Scientist: The target is an RNase III domain-containing protein from Oscillatoriales: MFELFASLLITQRMVEWYPVGANRKATTSINMNTIEYLGDNLWGAEILKQYDQEDEDGMREVYMGVQIDCNTRRFLPIVIRRITATGQVIVETTLEGNGFISPIGSEKGILTICDR

The starting minibinder is: MITLEELLEKAMSGGGEKLDKKIEKYFKEGKLEEAKEIKKAFKKNYDKLVKKGVERWEVDSFLEAVEDAIDKLEE

This is the structural model for those sequences.
Amino acid sequence: MFELFASLLITQRMVEWYPVGANRKATTSINMNTIEYLGDNLWGAEILKQYDQEDEDGMREVYMGVQIDCNTRRFLPIVIRRITATGQVIVETTLEGNGFISPIGSEKGILTICDR
Amino acid sequence: MITLEELLEKAMSGGGEKLDKKIEKYFKEGKLEEAKEIKKAFKKNYDKLVKKGVERWEVDSFLEAVEDAIDKLEE
């Protein structure tokens, strides 16, 4: 009984963002609970970039569902969400046909997944 | 000099490695004025890039990286 309750609490609390890169403008984090090895040095991951200031649309955060290719050290954004400071999704875009791109700025730290 | 074509290549293809390398070279060499010129070029062309189909998050990410580099050169 106690172990089941603790397991439920851990499951509910394990959705957390682990910072992997930062600068004065933004912090990029990975959701440690949803990392998935896809084989062939590919990883599925959820990424959250948090900015220090809102833009003119009220955007404060960008969520990305991505694949990270550790062979080339690039990533493929699949879904992008622009999010307000209160968590409201402003727009969601699903990207097709785009190739893998190099992470820049605070995003560079997502490649630490490749060192696991 | 950074051209609109270089900005479009960076933003449209998901590549732009040539521009990335140029920026990294400028930051390594401490060329603050070139870093500021890069920032100005992106800000000036922001709406044109979006109109041509560049995603806002891509331009924002690049501006973040340039602004970080400028901050470090000014410290």

Colleague: All structures and binding effects here are computed, not measured.

Scientist: With glutamate in place of Asp71, is the binder predicted to bind less or more avidly?

Colleague: About equally, so the starting design remains the baseline. In helix 4, Asp71 rests against target Arg24. The longer glutamate adds salt bridges to target Arg24 and Lys25, perhaps too exposed to water to add much.

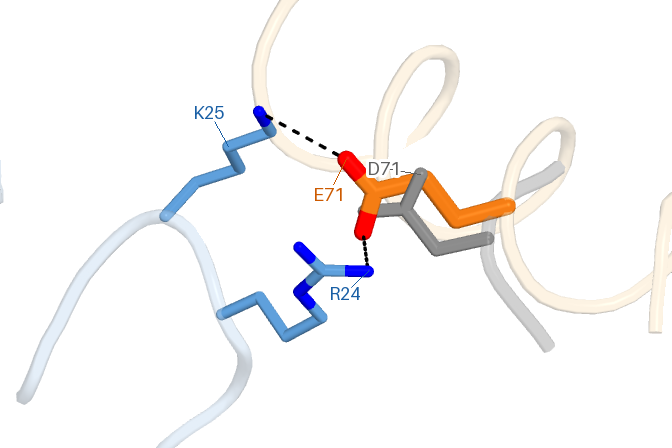
Glutamate (orange) in place of Asp71 (gray), with target Arg24 and Lys25 (blue). Dashes in these pictures mark polar contacts in a single prediction; the discussion ignores those that don't recur across predictions.

Scientist: Assess whether aspartate in place of Phe62 damages binding.

Colleague: It does; predicted binding suffers. This helix 4 ring lies against target Ile104, whereas the variant cannot be placed reliably. A small, charged side chain probably suits that hydrophobic neighbor poorly.

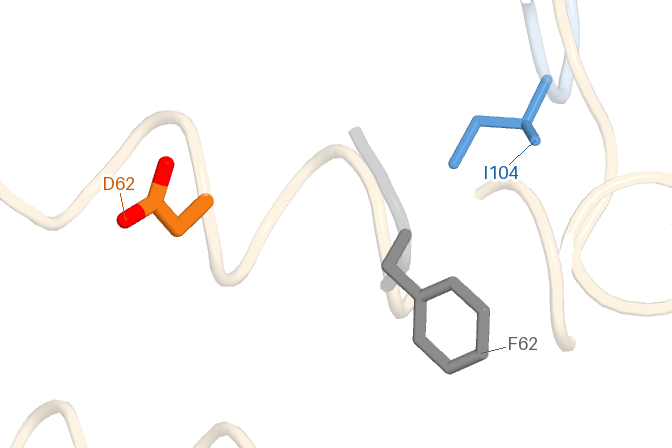
Aspartate in place of Phe62, overlaid on the baseline pose, with target Ile104.

Scientist: Do threonine in place of Glu55 and glutamate in place of Trp57 improve or worsen binding?

Colleague: They worsen predicted binding, leaving the pose uncertain. Loop residue Glu55 originally meets target Leu95, while Trp57, in helix 4, covers target Met64, Pro77, Ile80 and Ile101. Putting charge on that greasy patch is a plausible cause, though neither substitution is isolated.

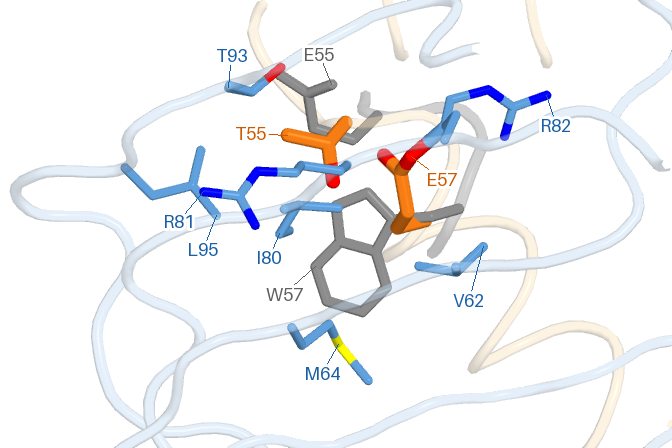
Threonine and glutamate in place of Glu55 and Trp57, with target Met64, Ile80 and Leu95.

Scientist: Would aspartate in place of Glu17, with glutamate in place of Trp57, make a weaker binder?

Colleague: Yes, weaker in the prediction, again without a dependable pose. Glu17, in helix 2, only grazes target Ser102. Both trials remove the tryptophan's hydrophobic contacts, which points toward position 57 without proving it.

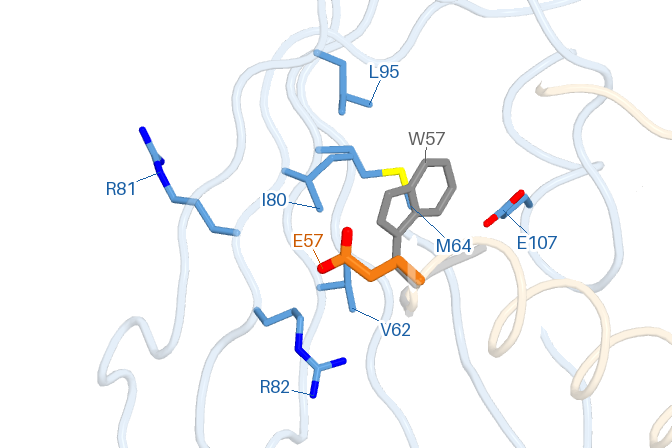
Glutamate in place of Trp57, overlaid on the baseline pose, with target Met64, Ile80 and Glu107.

Scientist: With valine in place of both Glu24 and Glu64, does it bind less or more avidly?

Colleague: Less avidly, as modelled, and its placement is unresolved. Glu24 has no lasting target contact, but Glu64, in helix 4, hydrogen-bonds to target Asn23 and Ser106 and forms a salt bridge with target Lys49. Valine can do neither, which may explain the decline.

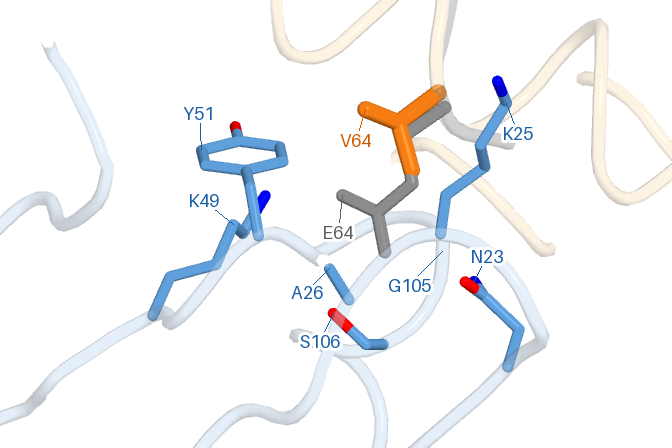
Valine in place of Glu64, overlaid on the baseline pose, with target Asn23, Lys49 and Ser106.

Scientist: Assess whether phenylalanine in place of Trp57 damages binding.

Colleague: It doesn't; predicted binding improves, and this becomes the baseline. The smaller ring still covers target Met64, Pro77, Ile80 and Ile101. Binder Glu58 now meets target Ile101, and binder Asp68 hydrogen-bonds to the backbone of target Arg24, suggesting that helix 4 settles more snugly.

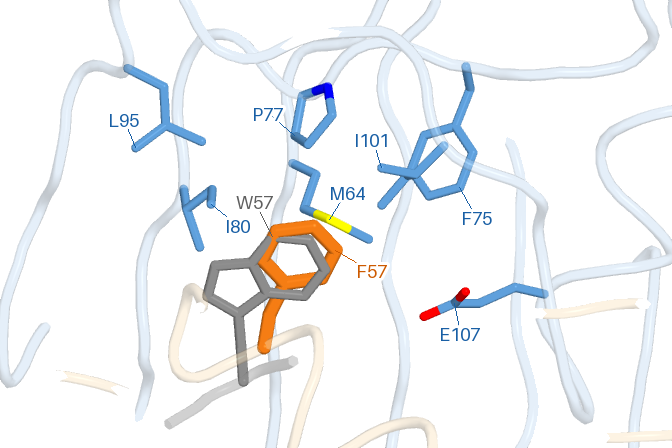
Phenylalanine in place of Trp57, with target Met64, Pro77, Ile80 and Ile101.

Scientist: Do aspartate in place of Glu17 and phenylalanine in place of Tyr46 improve or worsen binding?

Colleague: They are predicted to worsen it. Position 17 stays peripheral, and position 46, in helix 3, loses its faint contact with target Arg82. Binder Arg56 gains salt bridges to target Asp55 and Asp57, but binder Phe62 and Glu75 lose their packing against target Ile104 and Arg24, which may matter more.

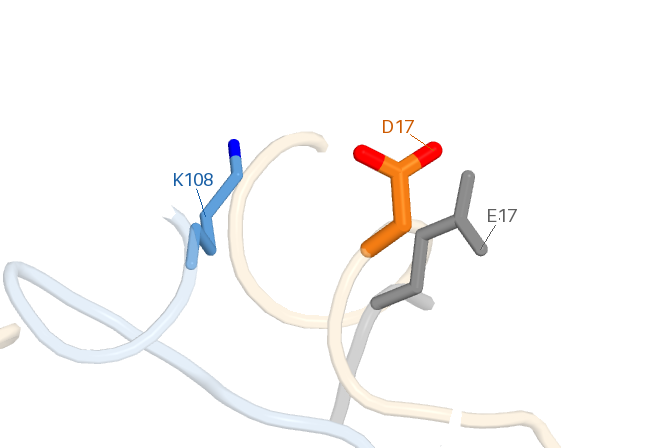
Aspartate in place of Glu17, with target Lys108.

Scientist: Does lysine in place of Phe27 make a weaker binder?

Colleague: Yes, far weaker by prediction, with no trustworthy pose. Phe27, in helix 2, has no regular target partner, so contacts don't explain this. The ring may support the binder's own fold.

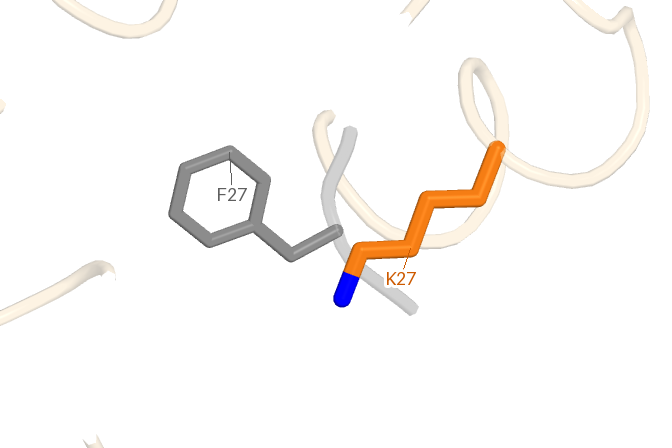
Lysine in place of Phe27, overlaid on the baseline pose.

Scientist: With isoleucine in place of Phe57, does it bind less or more avidly?

Colleague: Less avidly, as computed. Within the target's hydrophobic patch, isoleucine retains only Ile80, and binder Arg56 stops packing against target Arg82. Either aromatic ring seems to span this surface better than a branched side chain.

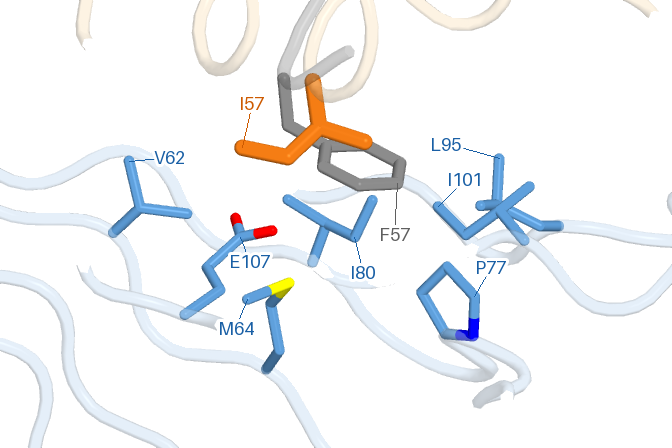
Isoleucine in place of Phe57, with target Met64, Pro77, Ile80 and Ile101.

Scientist: Assess whether glutamate in place of Asp20 damages binding.

Colleague: It doesn't; predicted binding is about the same, and the baseline stands. This helix 2 position keeps its salt bridge to target Lys108, adding packing there and at target Ile104, plus a hydrogen bond to target Gly105's backbone. Ordering a longer side chain may offset those gains.

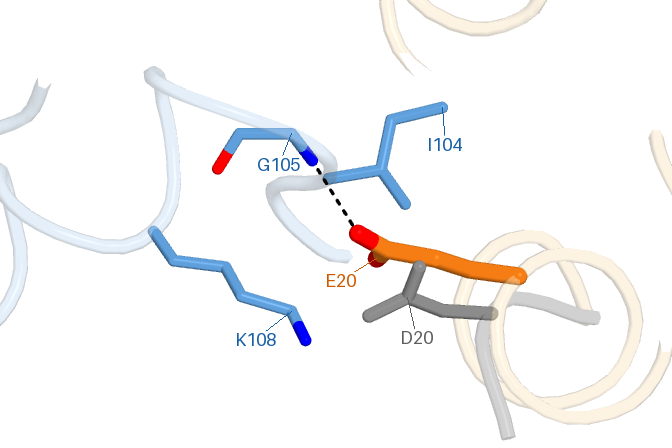
Glutamate in place of Asp20, with target Ile104, Gly105 and Lys108.

Scientist: Do proline in place of Glu55 and glutamine in place of Glu58 improve or worsen binding?

Colleague: They greatly improve predicted binding, and both join the baseline. Position 55 loses its hydrogen bond to target Asn98 and now only brushes target Leu95, while position 58 stays against target Ile101. Binder Gly15 gains a backbone-to-backbone hydrogen bond with target Ser102. Proline may stiffen the loop before helix 4, or shedding negative charge may help; this trial cannot separate their contributions.

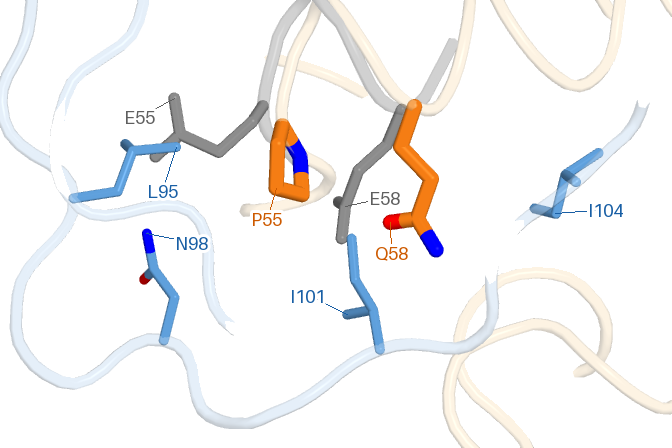
Proline and glutamine in place of Glu55 and Glu58, with target Leu95, Asn98 and Ile101.

Scientist: Would alanine in place of Leu7 and glutamate in place of Lys40 make a weaker binder?

Colleague: Yes, the prediction is much weaker. These positions, in helices 1 and 3, make no sustained target contact before or after. Binder Pro55 gains contact with target Gly97, but binder Gly14 loses its hydrogen bond to target Ser102, possibly reflecting a disturbed fold.

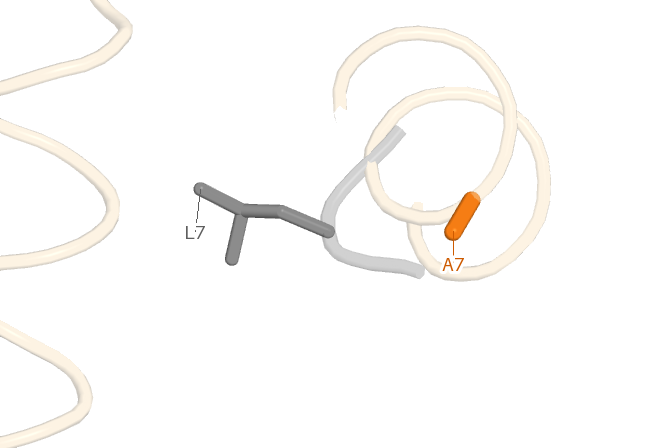
Alanine in place of Leu7, with the baseline overlaid on the new pose.

Scientist: With leucine in place of Lys10 and glutamate in place of Asp71, does it bind less or more avidly?

Colleague: About equally, as modelled, so neither is kept. Position 10, in helix 1, stays outside the interface. Either acid at 71 pairs with target Lys25, and glutamate's added contact with target Arg24 brings no evident benefit.

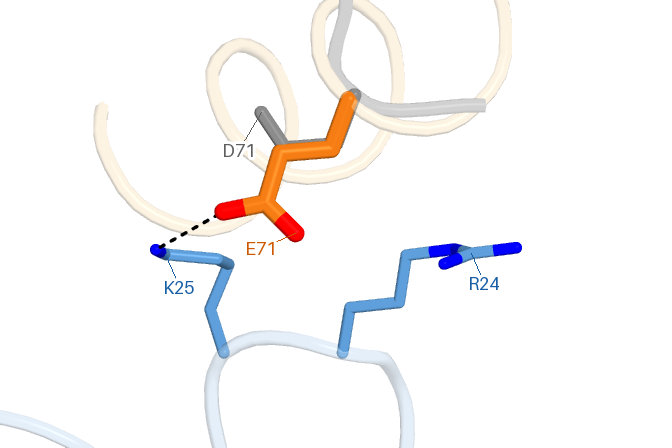
Glutamate in place of Asp71, with target Arg24 and Lys25.

Scientist: Assess whether phenylalanine in place of Gly15 damages binding.

Colleague: It does; predicted binding suffers badly. The ring reaches target Arg74, but this loop position loses its backbone hydrogen bond to target Ser102, and binder Gly14 loses its bonds to target Arg74 and Ser102. Glycine probably permits a close approach that a bulky residue prevents.

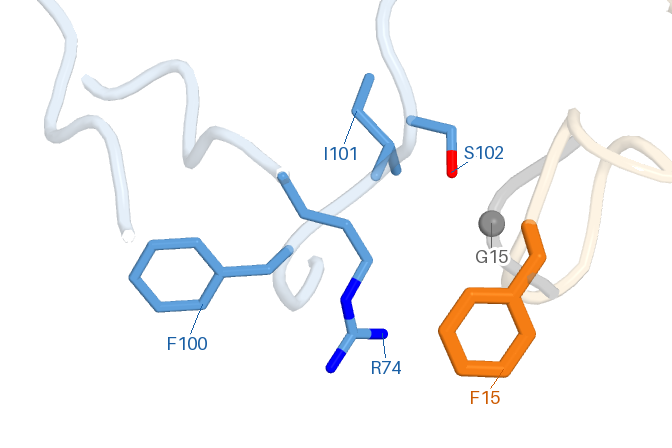
Phenylalanine in place of Gly15, with target Arg74 and Ser102.

Scientist: Does arginine in place of both Glu17 and Asp20 improve or worsen binding?

Colleague: It sharply worsens predicted binding. Position 17 still skims target Ser102, and position 20 still meets target Ile104, but its salt bridge to target Lys108 disappears, as do binder Gly14's hydrogen bonds. Positive charge near that lysine may push the neighboring binder loop out of position.

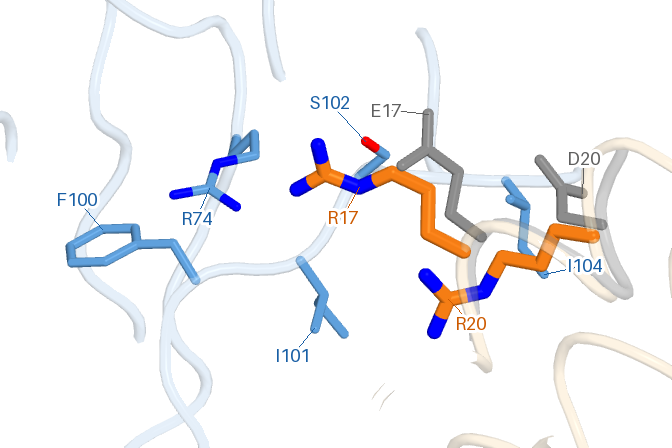
Arginine in place of Glu17 and Asp20, with the baseline overlaid on the new pose beside target Arg74, Ser102 and Ile104.

Scientist: Would asparagine in place of Arg56 and methionine in place of Glu67 make a weaker binder?

Colleague: Yes, far weaker, as computed. Both sit in helix 4. Arg56 leans against target Arg82 despite their like charges, whereas asparagine scarcely reaches it. Methionine keeps Glu67's contact with target Lys25 but lacks the complementary charge. Binder Gly14 and Gly15 lose hydrogen bonds to target Arg74 and Ser102 respectively, and binder Phe57 loses contact with target Phe75. Either substitution could be responsible.

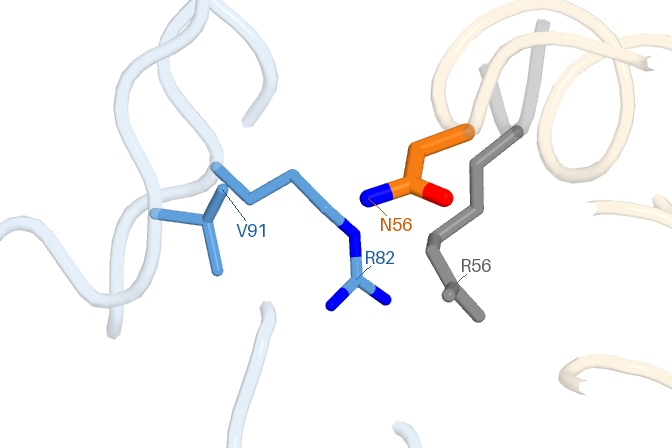
Asparagine in place of Arg56, with target Arg82 and Val91.

Scientist: Which design is best overall?

Colleague: The one with proline in place of Glu55, phenylalanine in place of Trp57 and glutamine in place of Glu58. It has a confidently modelled interface and is predicted to bind far better than the start: MITLEELLEKAMSGGGEKLDKKIEKYFKEGKLEEAKEIKKAFKKNYDKLVKKGVPRFQVDSFLEAVEDAIDKLEE

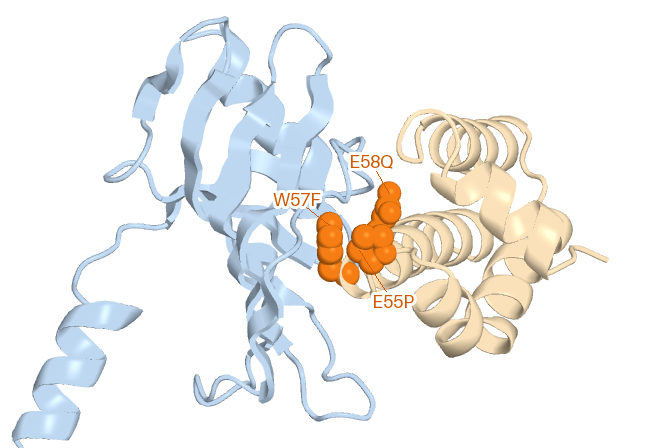
The final complex, with the target pale blue, the binder pale orange and the substituted side chains as orange spheres.

Scientist: What does this target want from a binder?

Colleague: The predictions favor an aromatic ring at binder position 57, preferably phenylalanine, over target Met64, Pro77, Ile80 and Ile101, flanked by binder Pro55 and Gln58 together. They also favor binder Phe62 against target Ile104, and glycines at 14 and 15, whose loop hydrogen-bonds to target Arg74 and Ser102.

Around these, binder acids meet target bases: Asp20 with Lys108, Glu64 with Lys49, Asp71 with Lys25 and, though never varied, Asp60 with Arg82. Lengthening the acids at 20 or 71 brings no clear predicted gain.

The predictions argue against charge at 62, isoleucine at 57, bulk at 15, and lysine at 27, even though that position lies off the interface. Less certainly, because the substitutions come in pairs, they discourage charge at 57, removing the acids at 20 and 64, and shrinking binder Leu7 or Arg56.